# Designing a minibinder against a hydrogenase maturation protease

The target is a hydrogenase maturation protease from the Patescibacteria group.

Target sequence: MKVYIVGNPLVKVDSLPFKLLPKLRKEFPEVRFEEADPTENFIPENDSIIIDTVVGIDHVRLFTDLDEFVPFSSVSAHDYDLGLHLQLLKKLGKIISVSILGIPISIDVSGKKKVMELLHSLFNRSARNPDVSS

Starting binder: MVIEAKNIEELKEKLRKYVLDDVVKKEGLTLIEIVVESLNTPKGRYVAALVEATKGGEPKQVLVVLKEKKKDNKLAYKLYRIRFLNN

Here is the predicted structure of the unmutated complex.
């Protein structure tokens, strides 16, 4: 399973996902966590998860439909519009599916727990059902 | 660089021609395909071309993105980004 941490760690409002990374690596040692800069040459793997700071949400939220994410990414704290990039890649046939785990600009202990719960749920579904073959 | 067009279909045609002349030809690419798509967002309208090509047998993919600029009741699109999409 591949998880991307997206944003600019030098921008305070955008740094929260990077601050979670040590705990994420401890909790999910089998997961490939990679820092990604969306202003660079970034093409996420299909069925990967992108952790991103999202302005305009007040709870940790999973976006499995890119069309639901795009309105929020247009007000993102990023200097690069991740939603635009992902929509273009999808429209152009470069990616099929990605999920975005949206982090509000601030979270408390409850929000950090929600991140862990959502990731556990996503990884358990993928791991427990790898042989749902046709 | 700015491309003016009457509508989105004309813009796509002009972008395709620009990409053929100013990306594929100038970079010495062997073209496989150019895919052109438009995208509307709350921040504005965009048109993008994905160039699938090779150079010296190596795969090369180039993403060219234009963003709409308001100009005197005309559709005008300005170069926004060029990216080489290497995996």
């Amino acid at each position: 399973m591949k998880v991307y941490i997206v944003g600019n760690p030098l921008v305070k409002v955008d740094s929260l996902p990077f601050k979670l990374l040590p705990k994420l690596r401890k909790e999910f040692p089998e997961v490939r966590f990679e820092e990604a800069d969306p202003t660079e040459n970034f093409i996420p793997e299909n069925d990967s998860i992108i952790i991103d700071t999202v302005v305009g949400i007040d709870h940790v939220r999973l976006f499995t439909d890119l069309d639901e994410f795009v309105p929020f990414s247009s007000v993102s704290a990023h200097d690069y519009d991740l939603g635009l990039h992902l929509q273009l890649l999808k429209k152009l046939g470069k990616i099929i599916s990605v999920s975005i785990l949206g982090i509000p600009i601030s979270i408390d202990v409850s929000g950090k727990k929600k991140v862990m719960e959502l990731l556990h749920s996503l990884f358990n579904r993928s791991a427990r059902n790898p042989d749902v073959s046709s | 660089m700015v491309i003016e067009a009457k509508n989105i279909e004309e813009l796509k045609e002009k972008l395709r021609k620009y990409v053929l002349d100013d990306v594929v030809k100038k970079e010495g690419l062997t073209l496989i395909e150019i895919v052109v798509e438009s995208l509307n967002t709350p921040k504005g309208r965009y048109v993008a071309a994905l160039v699938e090509a090779t150079k010296g047998g190596e795969p090369k993919q180039v993403l060219v993105v234009l963003k709409e600029k308001k100009k005197d009741n005309k559709l005008a699109y300005k170069l926004y980004r060029i990216r080489f999409l290497n995996n």

All structures and effects on binding described here are computed rather than measured.

## Mutant 1

The starting binder, our first parent, receives arginine in place of Tyr46, glycine in place of Leu50 and serine in place of Asn87. On the target, Tyr46 touches Leu84, Leu50 meets Leu92 and Lys94, and Asn87 grazes Ile43.

Computed binding goes down sharply. The mutant cannot be placed reliably on the target, perhaps because two hydrophobic contacts disappear together.

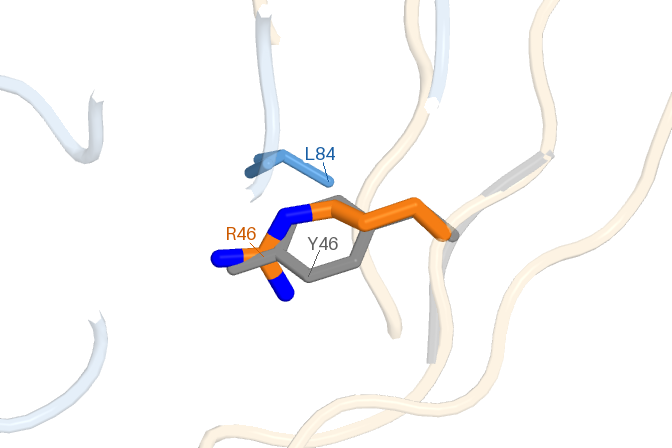
Arginine (orange) in place of Tyr46 (gray) near target Leu84 (blue), with the mutant overlaid on the parent's pose. These views use one predicted model apiece and draw its polar contacts as dashes; the description keeps to bonds found in a majority of the models.

## Mutant 2

Isoleucine goes in place of Leu85, which rests against target Ile43.

The replacement is predicted to be neutral, and the parent stays. Isoleucine keeps that contact and adds target Asn41, so the two isomers seem to do much the same job.

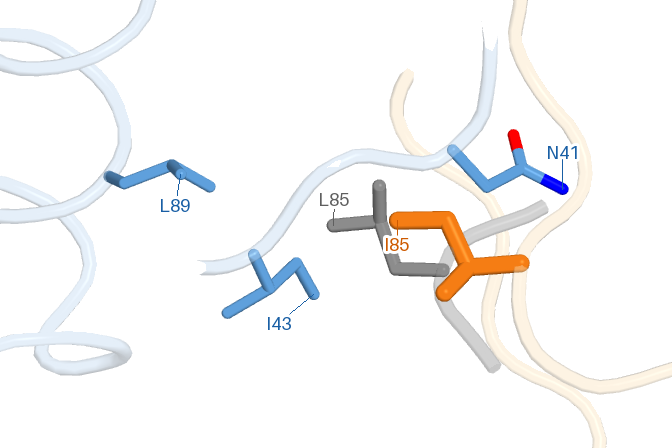
Isoleucine in place of Leu85, with target Asn41, Ile43 and Leu89.

## Mutant 3

This mutant has phenylalanine in place of Leu39, which contacts target Gln87 and Leu88, and tyrosine in place of Arg81, which lies against target Tyr80.

It comes out behind in the prediction. Its position on the target is uncertain; either new ring might fit poorly.

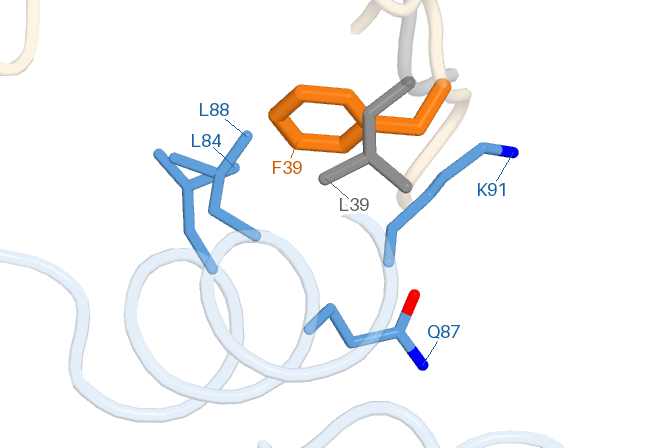
Phenylalanine in place of Leu39, with target Leu84, Gln87, Leu88 and Lys91.

## Mutant 4

Proline goes in place of Ser38, phenylalanine in place of Leu39 and leucine in place of Ala48. The Ser38 backbone hydrogen-bonds to target Lys91, Leu39 meets target Gln87 and Leu88, and Ala48 just reaches target Leu88 and Leu92.

The combination is computed to be very unfavorable, and no dependable complex emerges. Proline lacks a backbone NH and may disrupt its strand, while the larger side chains may crowd the target helix.

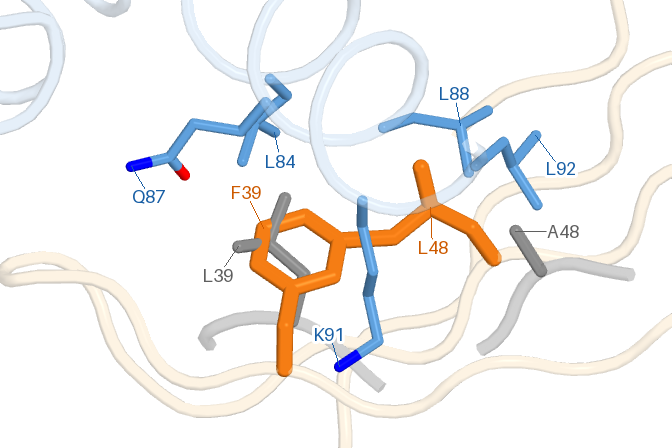
Phenylalanine in place of Leu39 and leucine in place of Ala48, with target Gln87, Leu88 and Leu92.

## Mutant 5

Here we have valine in place of Leu39, tyrosine in place of Lys43 and isoleucine in place of Leu50. The leucines cover target Gln87, Leu88, Leu92 and Lys94. Lys43, in a loop, touches target Ser74 and forms a salt bridge with target Asp81.

Computed binding is about unchanged, and the parent is kept. Val39 meets target Leu88 and Lys91, Tyr43 meets target Val70 and Ser74, and Ile50 keeps leucine's partners. A new salt bridge from binder Glu52 to target Lys94 may offset the lost one.

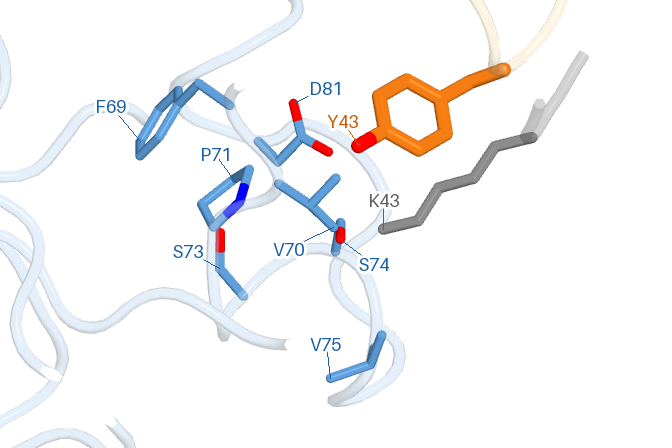
Tyrosine in place of Lys43, with target Val70, Ser74 and Asp81.

## Mutant 6

Aspartate goes in place of Tyr46, a third-strand residue lying against target Leu84.

This is predicted to be strongly deleterious. No trustworthy pose results, but a short, charged side chain is probably a poor substitute for a ring covering a leucine.

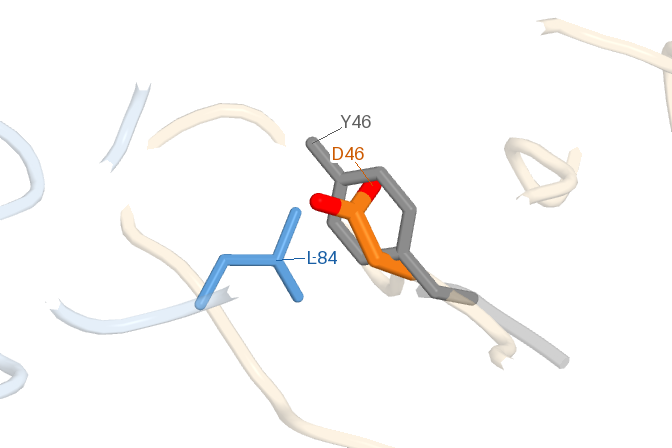
Aspartate in place of Tyr46 near target Leu84, overlaid on the parent's pose.

## Mutant 7

Asparagine goes in place of Phe84, which sits on the fifth strand and only brushes target Asn41.

The mutant comes out ahead in the prediction and becomes the parent. Asn84 makes similarly faint contact, and binder Asn86 loses its backbone hydrogen bond to target Asn41. The contacts do not explain the gain.

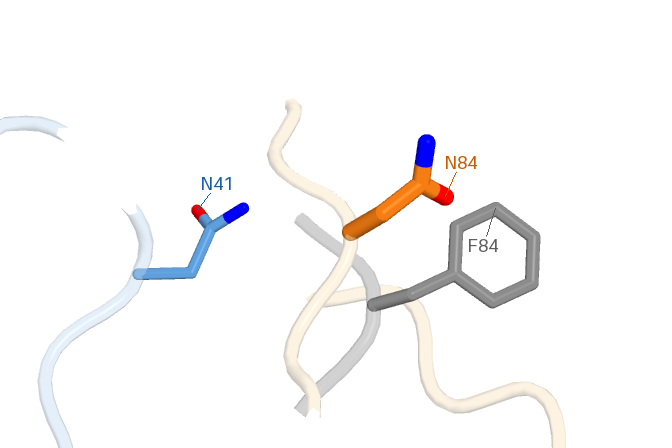
Asparagine in place of Phe84, beside target Asn41.

## Mutant 8

The replacements are arginine in place of Lys14, isoleucine in place of Arg83 and lysine in place of Asn86. Helical Lys14 has no lasting target contact. In this parent, Arg83 grazes target Asn41, and Asn86 grazes target Asn41 and Ile43.

The set is predicted to be beneficial, and all three are carried forward. Ile83 settles against target Tyr80, and binder Ala48 closes onto target Leu88. Arg14 and Lys86 make little or no contact, so better hydrophobic packing is plausible, though no single replacement can be credited.

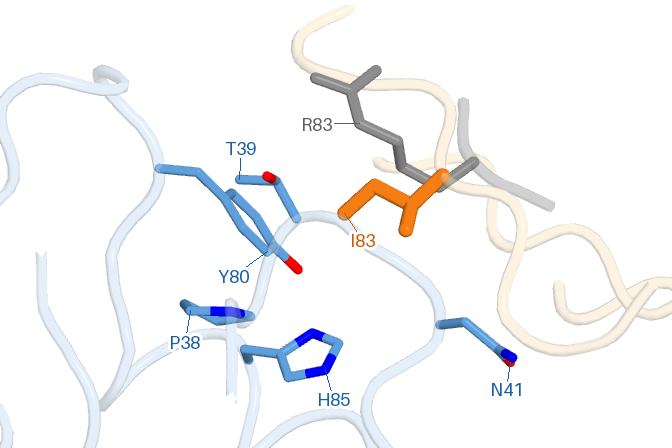
Isoleucine in place of Arg83, with target Thr39, Asn41 and Tyr80.

## Mutant 9

Glutamine goes in place of Val35, tyrosine in place of Lys43 and valine in place of Leu50. Val35 and Leu50 share target Leu92, and Leu50 also reaches target Lys94. Lys43 now engages target Val70, Pro71, Ser73 and Asp81.

These changes are predicted to weaken binding greatly. Gln35 hardly reaches target Leu92, Val50 loses target Lys94, and Tyr43 lies on target Val70, Ser74 and Val75 without a salt bridge. Since mutant 5 tolerates Tyr43, thinner packing around target Leu92 is a reasonable suspect.

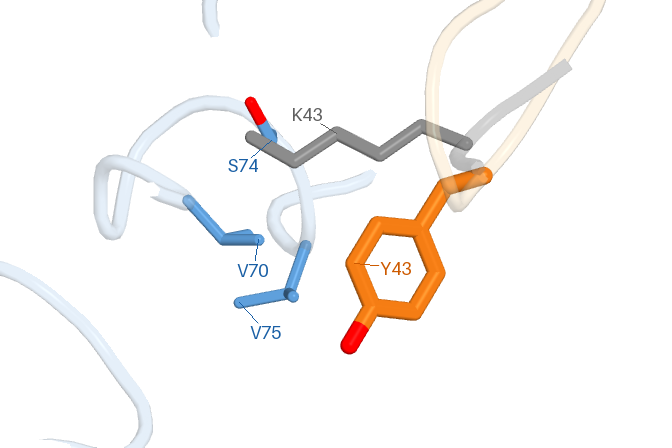
Tyrosine in place of Lys43 near target Val70, Ser74 and Val75, with the parent overlaid on the mutant's pose.

## Mutant 10

Alanine goes in place of Leu50, the third-strand neighbor of target Leu92 and Lys94.

Computed binding goes down. Ala50 retains only target Leu92, and binder Lys43 and Tyr80 also lose contacts. A methyl group seems too short to fill this site.

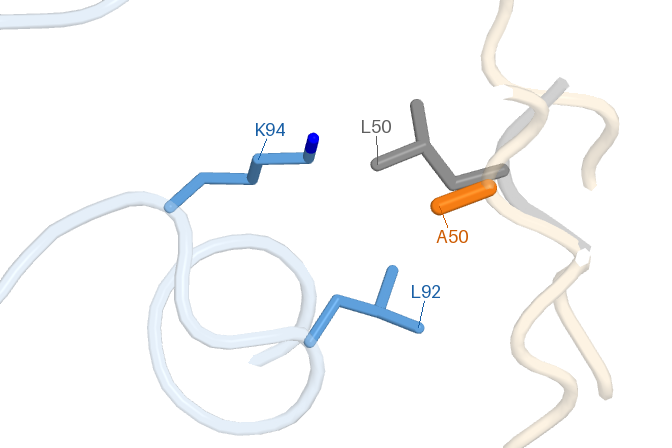
Alanine in place of Leu50, with target Leu92 and Lys94.

## Mutant 11

This mutant combines histidine in place of Leu39, which touches target Gln87 and Leu88, with glutamate in place of Leu85, which touches target Ile43.

It falls far behind in the prediction, with no well-defined binding position. Putting polar groups against two hydrophobic spots is the likely cost.

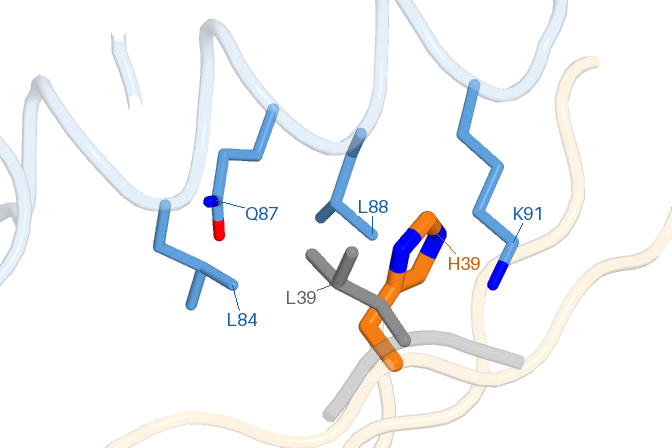
Histidine in place of Leu39, with target Leu84, Gln87, Leu88 and Lys91.

## Mutant 12

Threonine goes in place of Val65, on the fourth strand against target Leu88, and valine in place of Leu85, next to target Ile43.

The pair is computed to be unfavorable. Thr65 only skims target Leu88, Val85 keeps its partner, and binder Lys43 shifts its hydrogen bonding. Either added polarity at 65 or reduced size at 85 could be responsible.

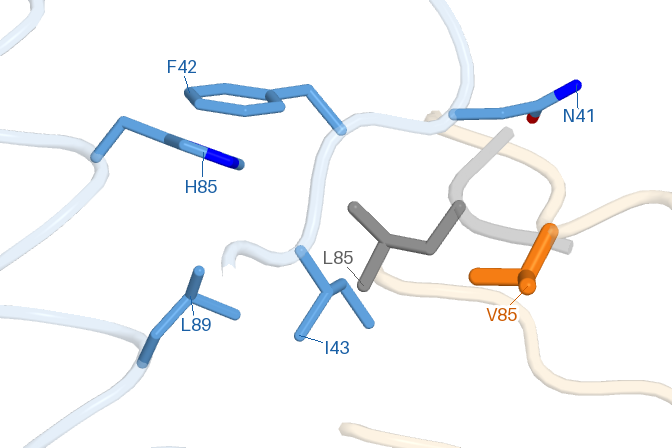
Valine in place of Leu85, with target Asn41, Ile43 and Leu89.

## Mutant 13

The binder receives arginine in place of Leu39, lysine in place of Tyr46 and arginine in place of Tyr80. Leu39 contacts target Gln87 and Leu88, both tyrosines contact target Leu84, and binder Tyr80 also meets the target's own Tyr80.

Computed binding drops steeply, and the placement becomes unreliable. Three added positive charges probably suit this largely hydrophobic surface poorly.

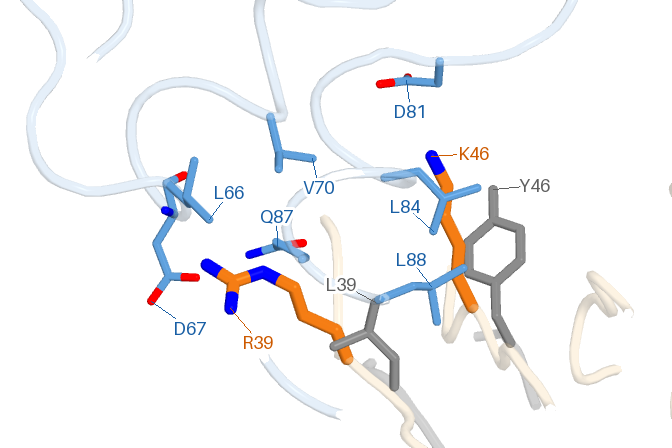
Arginine in place of Leu39 and lysine in place of Tyr46, overlaid on the parent's pose near target Leu84, Gln87 and Leu88.

## Mutant 14

Methionine goes in place of Ile83, which leans on target Tyr80.

The prediction is neutral, so isoleucine stays. Met83 keeps the contact and also reaches target Asn41, suggesting room for more than one hydrophobic shape.

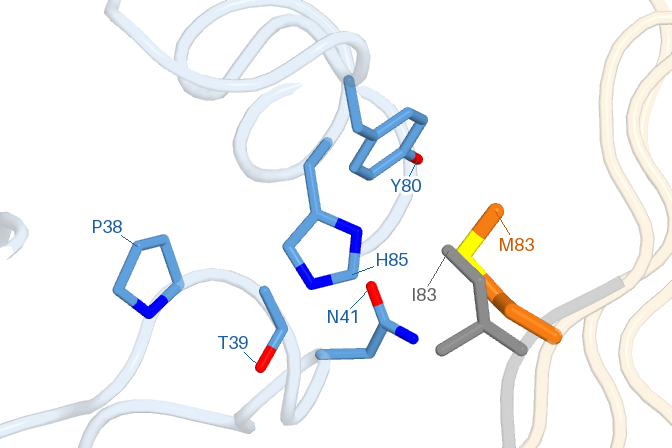
Methionine in place of Ile83, with target Thr39, Asn41 and Tyr80.

## Mutant 15

Threonine goes in place of Lys43, tryptophan in place of Gln61 and methionine in place of Val65. Lys43 engages target Val70, Pro71, Ser73 and Asp81, Gln61 hydrogen-bonds to target Lys94, and Val65 touches target Leu88.

Together they are predicted to be highly deleterious. Thr43 still touches target Val70 and Pro71 but makes none of lysine's polar bonds. Trp61 turns to target Asn41 and Met65 to target Leu84. The new contacts apparently fail to repay those lost.

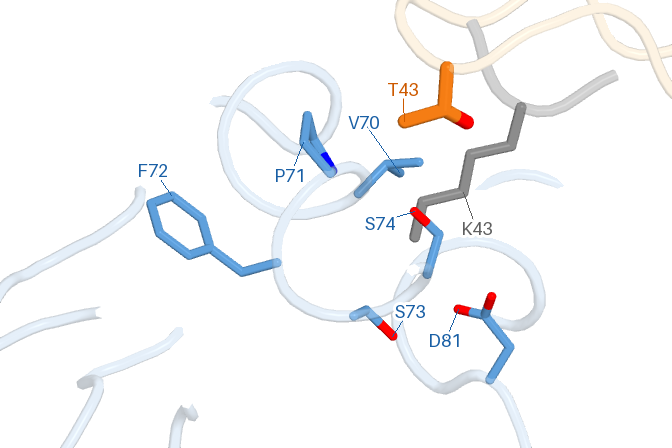
Threonine in place of Lys43, with target Val70, Pro71, Ser73 and Asp81.

## Mutant 16

Here glutamate is in place of Leu39, the partner of target Gln87 and Leu88, and histidine in place of Leu85, the partner of target Ile43.

The mutant is computed to be strongly unfavorable. Glu39 forms a salt bridge with target Lys91, and binder His85 hydrogen-bonds to the backbone of target Asn41. However, they give up target Leu88 and Ile43, and that hydrophobic packing probably matters more.

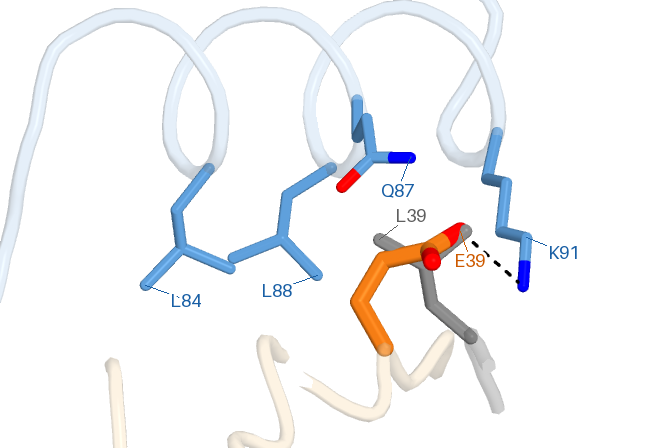
Glutamate in place of Leu39, with target Gln87, Leu88 and Lys91.

## Mutant 17

Histidine goes in place of Tyr46, which covers target Leu84, and arginine in place of Gln61, which hydrogen-bonds to target Lys94.

The pair is predicted to weaken binding. His46 still touches target Leu84, while Arg61 brings a positive charge close to target Lys94. Repulsion is a likely cause, though the smaller ring may contribute.

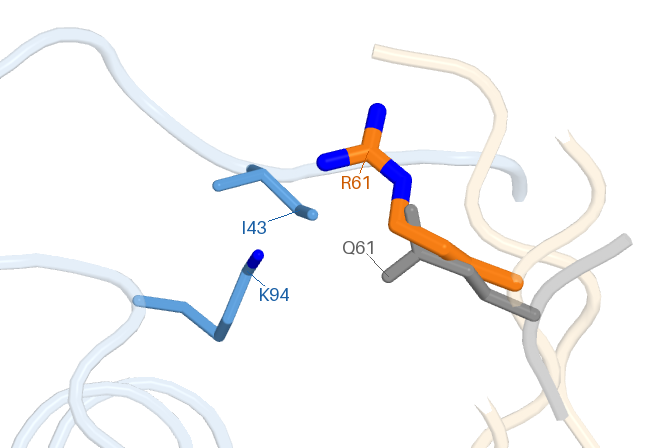
Arginine in place of Gln61, with target Ile43 and Lys94.

## Mutant 18

Valine goes in place of Leu15, a helix residue without persistent target contact, and glutamate in place of Gln61, which hydrogen-bonds to target Lys94.

Computed binding goes up, and this mutant becomes the parent. Glu61 forms a salt bridge with target Lys94. Binder Ile83 gains target Thr39 and Leu85 gains target Leu89, while Lys43 loses some contacts. Charge pairing would explain the contrast with mutant 17, but an effect of Val15 cannot be excluded.

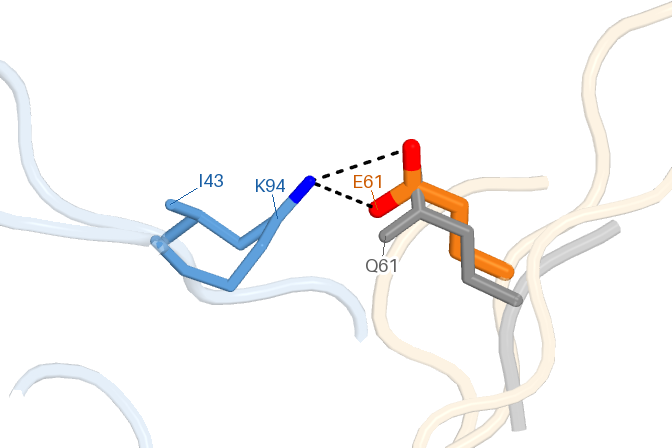
Glutamate in place of Gln61, with target Ile43 and Lys94.

## Mutant 19

Phenylalanine goes in place of Leu85, which now contacts target Ile43 and Leu89.

This mutant comes out behind in the prediction. The ring touches target Asn41, Ile43 and His85 but not Leu89, and a backbone hydrogen bond between binder Asn84 and target Asn41 disappears. The extra bulk may displace the end of the strand.

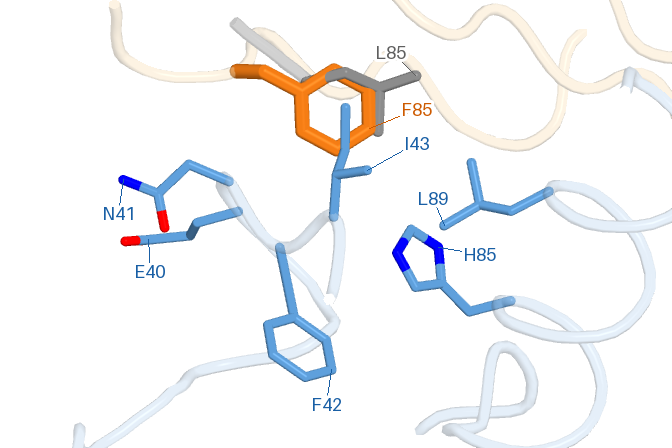
Phenylalanine in place of Leu85, with target Asn41, Ile43, His85 and Leu89.

## What the target wants from a binder

The best design is mutant 18: MVIEAKNIEELKERVRKYVLDDVVKKEGLTLIEIVVESLNTPKGRYVAALVEATKGGEPKEVLVVLKEKKKDNKLAYKLYRIINLKN

It comes out far ahead of the starting binder in the prediction, with a confidently modelled interface. Its new residues are Arg14, Val15, Glu61, Ile83, Asn84 and Lys86.

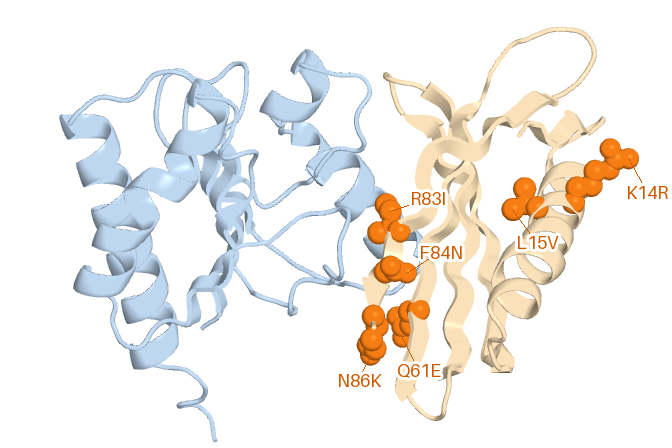
The final complex, with the target pale blue, the binder pale orange and side chains that differ from the start as orange spheres.

The predictions favor a hydrophobic sheet face against the target helix bearing Leu84, Leu88 and Leu92. Binder Val35, Leu39, Tyr46, Ala48, Leu50 and Val65 supply it. Single replacements support tyrosine over aspartate at 46 and leucine over alanine at 50; evidence for the other positions comes from combined changes.

On the binder's fifth strand, the predictions favor medium-sized hydrophobic side chains: isoleucine or methionine at 83 against target Tyr80, and leucine or isoleucine at 85 against target Ile43. Asparagine is preferred to phenylalanine at 84.

Around this patch, the favored design matches charges. Binder Glu52 and Glu61 pair with target Lys94, and binder Lys43 pairs with target Asp81, although one mutant loses that bridge without a net predicted cost.

The predictions argue against charged residues on the hydrophobic face, even when they gain a salt bridge, and against phenylalanine at binder position 85. More tentatively, they disfavor proline at binder position 38 and a positive charge beside target Lys94.